Binding ribosome-binding factor A with a two-helix minibinder

The binder covers a patch of bacterial ribosome-binding factor A that runs from an N-terminal helix, across strands and their adjoining loops, to a helical stretch nearer the C-terminus. This surface mixes charged, polar and hydrophobic groups.

Target sequence: MKPYGRAERVSGLIQQALSEILLKSIKDPRLASVSITGVKMTGDLKLARIYFVTSGHFSSREDAAAGFRKAHGFIKNSLARELELRYMPDLEFFYDESIDYGMHIDSVLKRLHNEHEPDHPTTKEE

Starting binder, 67 residues: MNLKGLSRRERREYRRERATRIFLSNVRKLTIVFAEAAKKYGPSEELMRRAKRMMRHQYEVFQKLAQ

Modelled complex:
């Protein structure tokens, strides 16, 4: 049985607090366009996996990862103070691949499909 | 922001306003990411499906913060 409720509650609290820290307390331009897309706790509550996206216009995913590495201690300490957790989980930051990777695979599949089918006129039906 | 001296009602109103700011900030950033993906891969139902999932998650977090 999953540790229902507690892991999800802590995940939500971390996402809330981290989003605010990014909005108000961090001035590193590599993190300025970062949006947190989700936080997943392990069942033992020892690890928080934090998923994020960033705008390529402002910073690359590699730059954002470096920004998180530089700010890691500050973020961890700030979360520990705000959340008043007895045991602060380890934090790992992951780029959320779901848009980029999924869309890339889909575009490859569309290219293969178009290369192997003849053109047909399409009639709109209403 | 200074929460010292706020009533329970005032603290709840502050939480709601804070949740709104966080929601708006995250939605604005995600919209830019979504637009970049549409430019790179083209608009599609797959892109919309993934964007809807991400936006729904932001709203769910907002609901928890606003209470």
């Amino acid at each position: 049985m999953k540790p229902y409720g507690r892991a999800e509650r802590v995940s939500g609290l971390i996402q809330q607090a981290l989003s605010e820290i990014l909005l108000k307390s961090i001035k590193d331009p590599r993190l300025a366009s970062v949006s947190i897309t989700g936080v997943k706790m392990t069942g033992d509550l020892k690890l928080a996996r934090i998923y994020f996206v960033t705008s390529g216009h402002f910073s690359s995913r590699e730059d954002a990862a470096a920004g998180f590495r530089k700010a890691h201690g500050f973020i961890k300490n700030s979360l520990a103070r705000e959340l008043e957790l007895r045991y602060m989980p380890d934090l790992e930051f992951f780029y959320d691949e779901s848009i980029d990777y999924g869309m890339h695979i889909d575009s490859v599949l569309k290219r293969l499909h178009n290369e192997h089918e003849p053109d047909h006129p399409t009639t709109k039906e209403e | 922001m200074n929460l010292k001296g706020l009533s329970r009602r005032e603290r709840r109103e502050y939480r709601r306003e804070r949740a709104t700011r966080i929601f708006l900030s995250n939605v604005r950033k995600l919209t830019i990411v979504f637009a970049e993906a549409a430019k790179k891969y083209g608009p599609s139902e797959e892109l919309m499906r993934r964007a809807k999932r991400m936006m729904r998650h932001q709203y769910e977090v907002f609901q928890k913060l606003a209470q």

All structures and outcomes here are computed rather than measured, with each effect obtained by comparing modelled interfaces. Each candidate is made from the incumbent, the best design so far, and its mutations carry forward only if it ranks higher. Mutations always refer to the binder.

1. R18, in binder helix 1, lies against target E20 and forms salt bridges with E20 and E82. Is it correct to say that R18I outperforms the starting design? Prediction: Incorrect; it underperforms. The candidate has no reliably modelled position on the target. Isoleucine cannot pair with either carboxylate, so the lost charge is a likely cause.

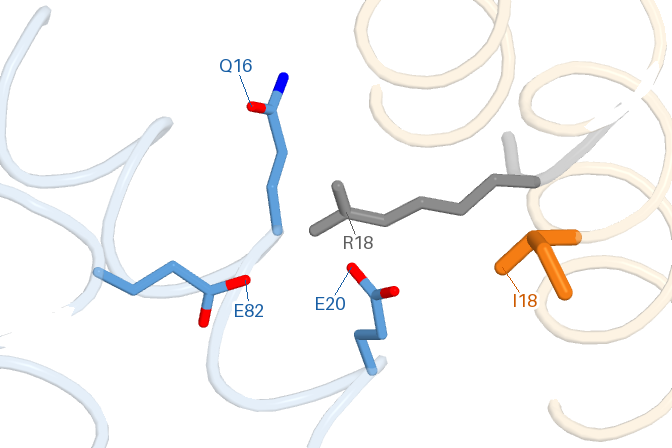
R18I near target Q16, E20 and E82, with the old side chain gray, the new one orange and target residues blue. Here and below, any dashes link polar atoms that lie close in one sampled model; the text counts only contacts that most of the models share.

2. Y41, in binder helix 1, hydrogen-bonds to target D100 and rests against D100 and M103. Is binding preserved, improved, or reduced following Y41R? Prediction: Reduced. The binder's placement becomes uncertain. Arginine could in principle pair with aspartate, but it probably substitutes poorly for a ring that supplies both a flat packing surface and a hydroxyl.

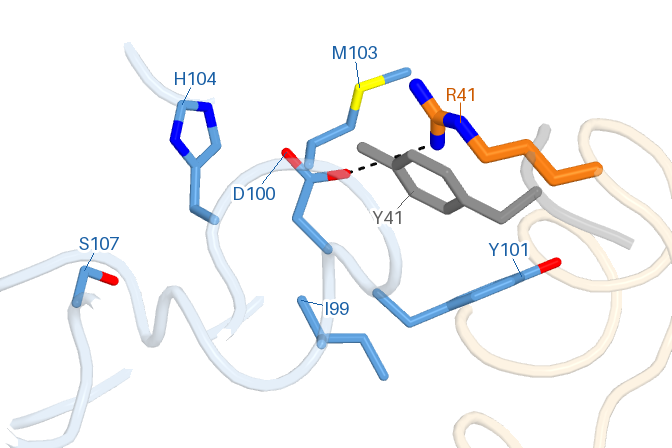
Y41R beside target I99, D100, M103 and H104.

3. K29, in binder helix 1, hydrogen-bonds to the backbone of target A32 and V34 and leans on S35. Does K29S help, hurt, or make no difference? Prediction: It hurts. No dependable complex emerges. Serine is probably too short to reach the backbone carbonyls that accept lysine's hydrogen bonds.

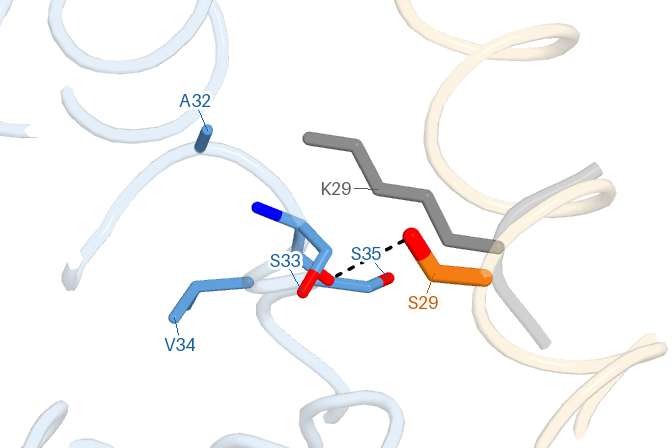
K29S beside target A32, S33, V34 and S35.

4. E36, in binder helix 1, sits against a target loop, hydrogen-bonding to S55 and the backbone of G56 and H57. Does E36L make a better or a worse binder? Prediction: A worse binder. Its contacts cannot be assigned with confidence. Leucine's side chain accepts no hydrogen bonds, which likely leaves the loop's donors without a partner.

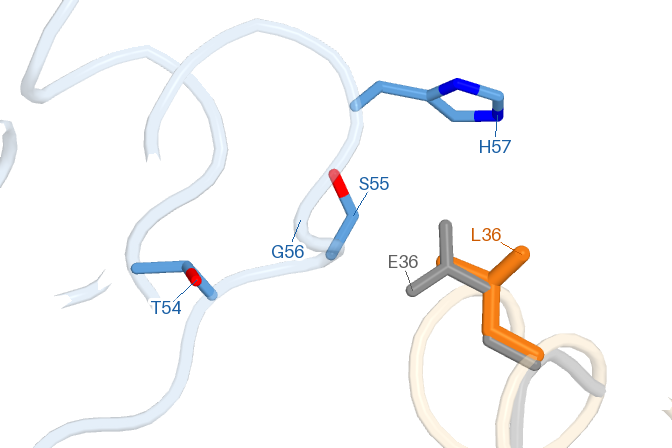
E36L beside target T54, S55, G56 and H57.

5. Binder K29 bonds to the backbone of target A32 and V34, its neighbour L30 touches target S35, and R53, in helix 2, has no lasting contact. Is it correct to say that K29H/L30I/R53V outperforms the incumbent? Prediction: Incorrect; it underperforms. The binding geometry is unresolved. Losing lysine may be enough, given K29S, but the three effects cannot be separated.

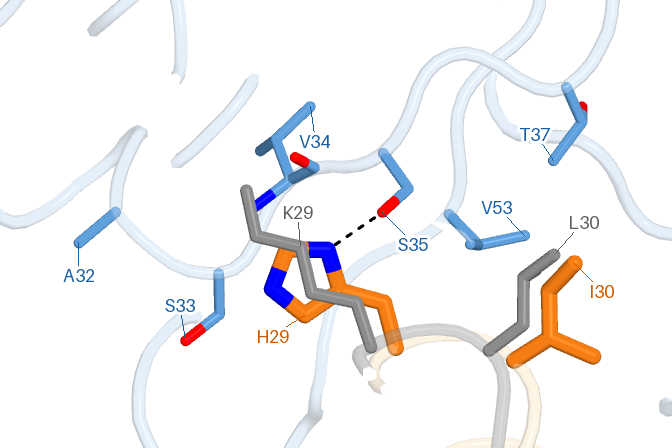
K29H and L30I near target A32, V34, S35 and T37.

6. K29T puts threonine in place of the lysine that meets target A32, V34 and S35. Is binding preserved, improved, or reduced? Prediction: Reduced. The binder again finds no trustworthy placement. Like serine, threonine offers a hydroxyl on a short side chain, suggesting that polarity alone cannot replace lysine's reach and charge.

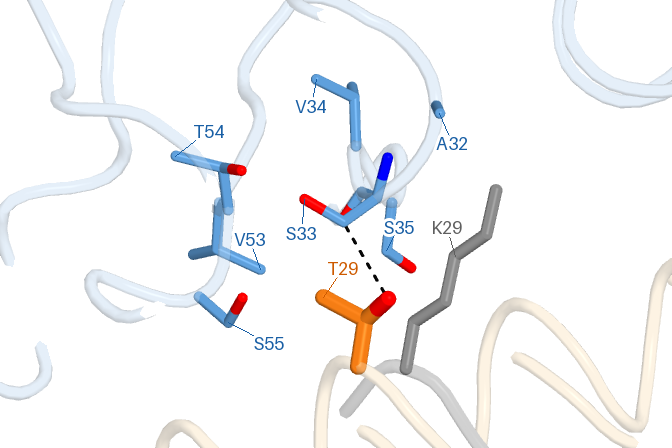
K29T with target A32, S33, V34 and S35.

7. I32, in binder helix 1, only grazes target S55. Does I32T help, hurt, or make no difference? Prediction: It is neutral, and the incumbent stays. Threonine makes the same marginal contact. The position seems too peripheral for this change in polarity to matter.

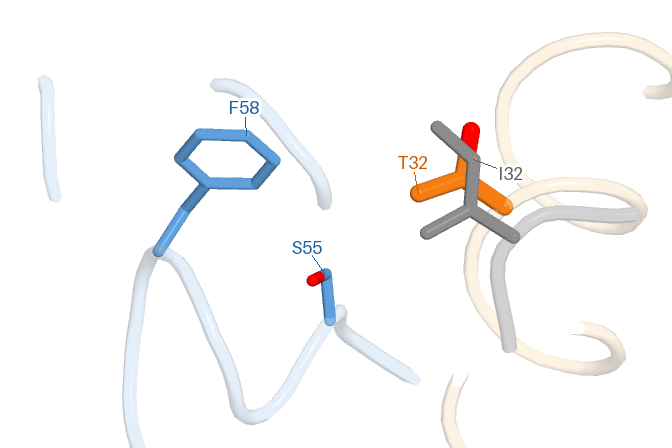
I32T near target S55 and F58.

8. L65, near the end of binder helix 2, rests against target Q16. Does L65G make a better or a worse binder? Prediction: A far better binder, which becomes the incumbent. Glycine hardly contacts Q16, while binder V33 loses its contact with target T54 and binder Y41 its hydrogen bond to D100. These losses do not explain the gain. Removing bulk might let the helix end settle more comfortably, but that is conjecture.

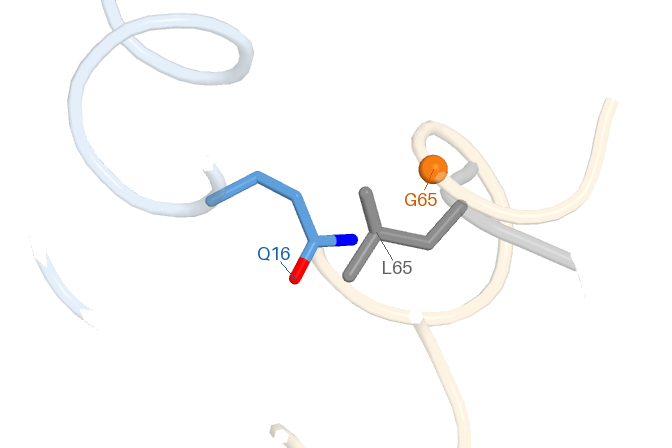
L65G beside target Q16.

9. In binder helix 1, Y14 brushes target E20, K40 has no regular partner, and K29 bonds to the backbone of target A32 and V34 while touching S33 and S35. Is it correct to say that Y14K/K29Y/K40F outperforms the incumbent? Prediction: Incorrect; it falls far behind. No credible arrangement is modelled. Replacing K29 is the leading suspect, although the other mutations may contribute.

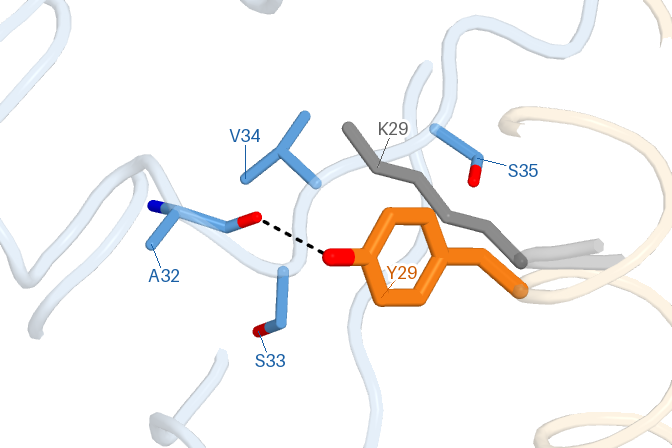
K29Y beside target A32, S33, V34 and S35.

10. K64, in binder helix 2, forms a salt bridge with target E8. Is binding preserved, improved, or reduced following K64Q? Prediction: Improved, so the incumbent now carries L65G/K64Q. Glutamine hydrogen-bonds to the backbone of target R9 and nestles against G12, and binder R50 gains a salt bridge with target D106. Glycine leaves the target helix exposed, and a close fit there may be worth more than a surface charge pair.

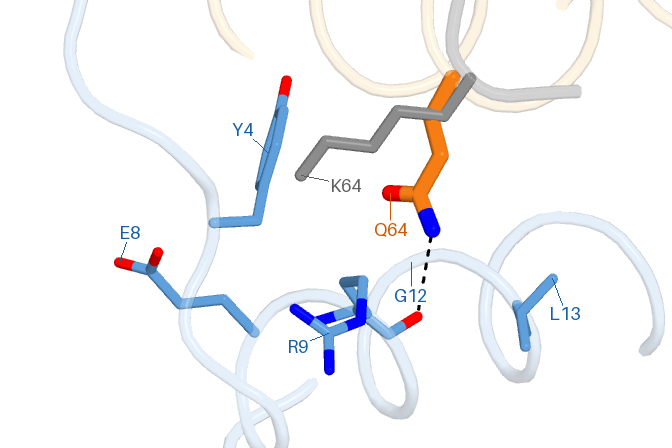
K64Q near target E8, R9, G12 and L13.

11. In this incumbent, K29 still bonds to the backbone of target A32 and V34 and touches S33 and S35. Does K29S help, hurt, or make no difference here? Prediction: It hurts greatly. Serine hydrogen-bonds to target S35, but both backbone bonds vanish. Nearby contacts shift too: binder I22 moves from target E20 to S19, and binder S25 leaves target L23. Lysine appears to help hold helix 1 in register.

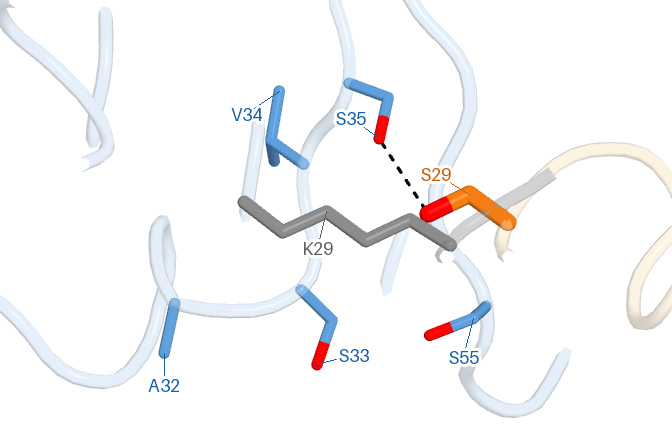
K29S with target A32, V34, S35 and S55.

12. I32V shortens the binder side chain that skims target S55. Does it make a better or a worse binder? Prediction: Neither; it stays comparable and is not kept. Valine skims S55 too, and a backbone hydrogen bond from binder N26 to target S35 disappears at no evident cost. As with I32T, little seems to depend on this side chain.

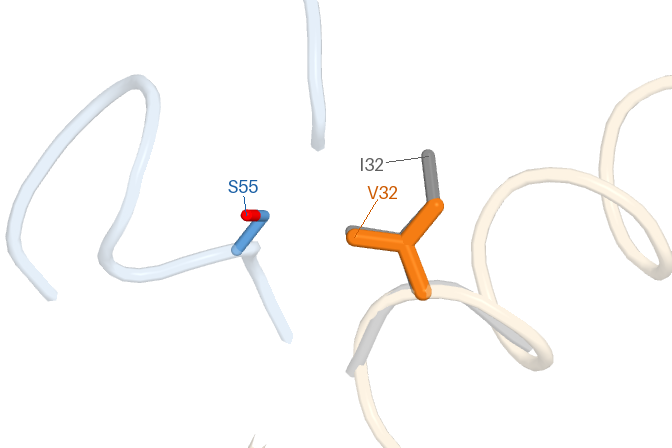
I32V beside target S55.

13. Along binder helix 1, S25 touches target L23, V33 touches target V53, and Y41 bonds to the side chain and backbone of target D100 while contacting M103 and H104. Is it correct to say that S25V/V33L/Y41L outperforms the incumbent? Prediction: Incorrect; it underperforms by a wide margin. The complex is too uncertain to interpret. A penalty for losing tyrosine would agree with Y41R, though added bulk at the other sites could also matter.

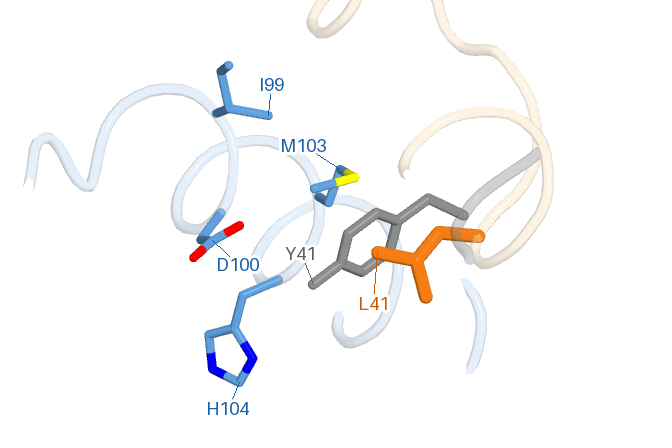
Y41L beside target I99, D100, M103 and H104.

14. Binder V33 meets target V53, and Q64 meets target R9 and G12. V61, in helix 2, lies on target Q15 and Q16, its backbone bonding to Q16. Is binding preserved, improved, or reduced following V33L/V61E/Q64W? Prediction: Sharply reduced. Leucine still meets V53. Tryptophan spreads over R9, G12, L13 and Q16 but lacks glutamine's hydrogen bond, while glutamate keeps the backbone bond and loses packing against Q16. Crowding or a poorly placed charge could be responsible; no single mutation is isolated.

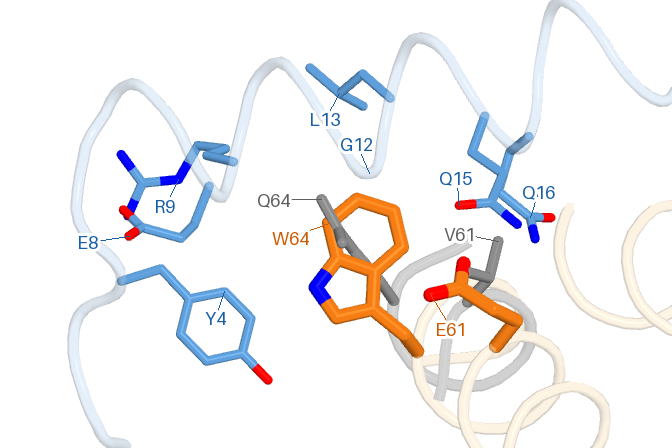
Q64W and V61E near target R9, G12, L13, Q15 and Q16.

15. In the incumbent, R18 forms salt bridges with target E20 and E82, K40 now forms one with target D100, and V61 lies on target Q15 and Q16. Does R18T/K40H/V61T help, hurt, or make no difference? Prediction: It hurts greatly. T18 still touches E20 but forms no salt bridge, H40 has no stable contact, and T61 keeps its packing without the backbone bond to Q16. Lost charge pairing plausibly contributes, in line with R18I, but the blame cannot be apportioned.

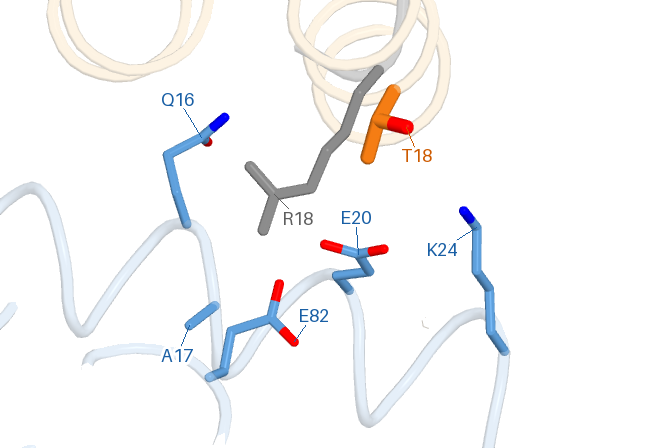
R18T near target Q16, E20, K24 and E82.

16. E46, in binder helix 2, touches target M103 and sits near the like-charged D106. Does E46L make a better or a worse binder? Prediction: Neither; it stays comparable, and E46 remains. Leucine contacts both M103 and D106, but binder R50 loses its contacts with target S98 and G102, and binder Y41 leaves H104. These losses may offset any relief from repulsion.

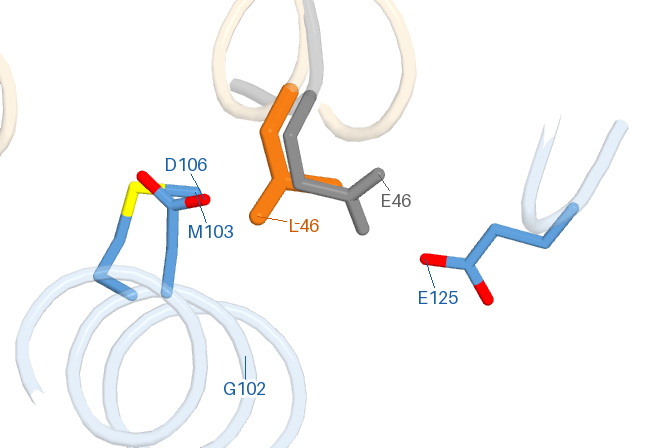
E46L near target G102, M103 and D106.

17. In binder helix 2, R50 bonds to the backbone of target S98, touches G102 and pairs with D106. Binder K52 has no consistent partner, and binder H57 bonds to target Q15 and the T37 backbone. Is it correct to say that R50I/K52R/H57R outperforms the incumbent? Prediction: Correct; it does, and all three mutations carry forward. I50 settles on target I99, R57 bonds to and lies along Q15, and R52 stays unengaged. Binder A37 also gains contact with I99, and binder R53 bonds to S98, although some polar contacts elsewhere are lost. Better hydrophobic cover of I99 is a plausible reason, but no mutation can take the credit alone.

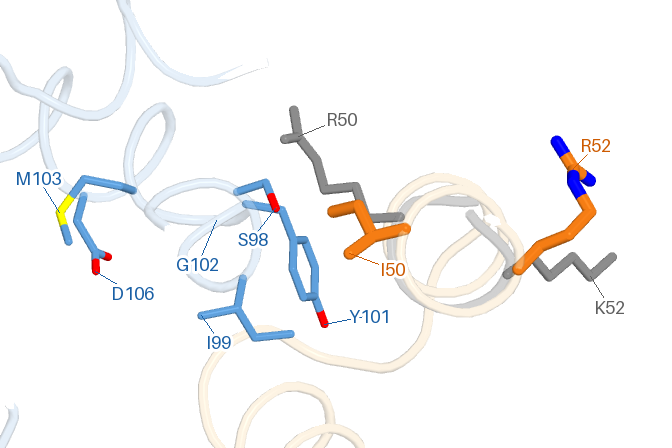
R50I and K52R with target S98, I99, G102 and D106.

18. F62, in binder helix 2, makes only glancing contact with target Q16. Is binding preserved, improved, or reduced following F62R? Prediction: Preserved, so the incumbent stands. Arginine touches Q16 just as lightly, and binder N26 loses a hydrogen bond to target S35. Tolerance of so different a side chain suggests a position at the rim of the interface.

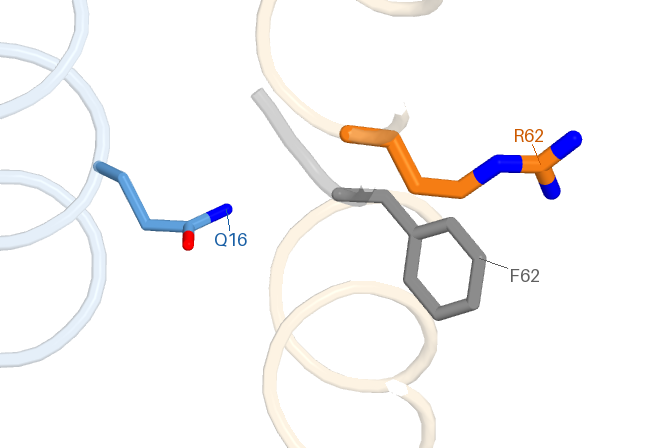
F62R beside target Q16.

The best design overall is candidate 17, which carries R50I/K52R/H57R/K64Q/L65G. It ranks far above the start in predicted binding, and its interface is modelled with confidence.

Final sequence: MNLKGLSRRERREYRRERATRIFLSNVRKLTIVFAEAAKKYGPSEELMRIARRMMRRQYEVFQQGAQ

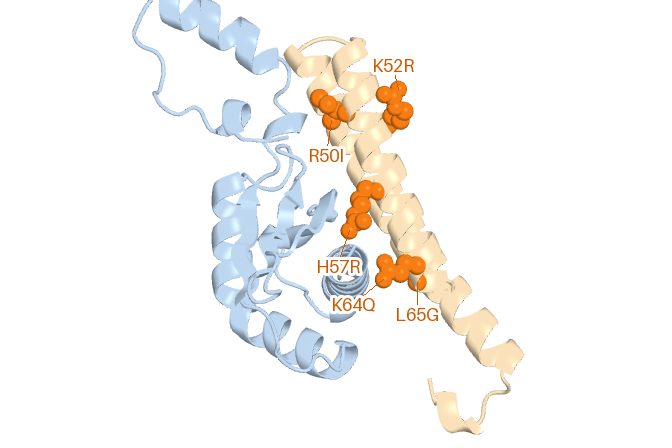
The whole final complex, with the target pale blue, the binder pale orange and side chains that differ from the start as orange spheres.

On binder helix 1, the predictions favor four anchors: arginine at 18 for target E20 and E82, lysine at 29 to reach the A32 and V34 backbone, glutamate at 36 to accept hydrogen bonds from the S55 loop, and tyrosine at 41 for D100 and M103. Replacing any one alone lowers predicted binding.

On helix 2, they favor glycine over leucine at 65, and glutamine at 64 to fit against target R9 and G12. With support only from combined mutations, they also favor valine at 61 against Q15 and Q16, arginine at 57 along Q15, and isoleucine at 50, which joins binder F34, A37 and M54 around target I99. Binder positions 32, 46 and 62 tolerate the substitutions tried without benefit.

The predictions argue against short or aromatic replacements for K29, and against trading the charged anchors for hydrophobic side chains. They also counsel caution with added bulk near the end of helix 2, where touching more of the target need not mean better predicted binding.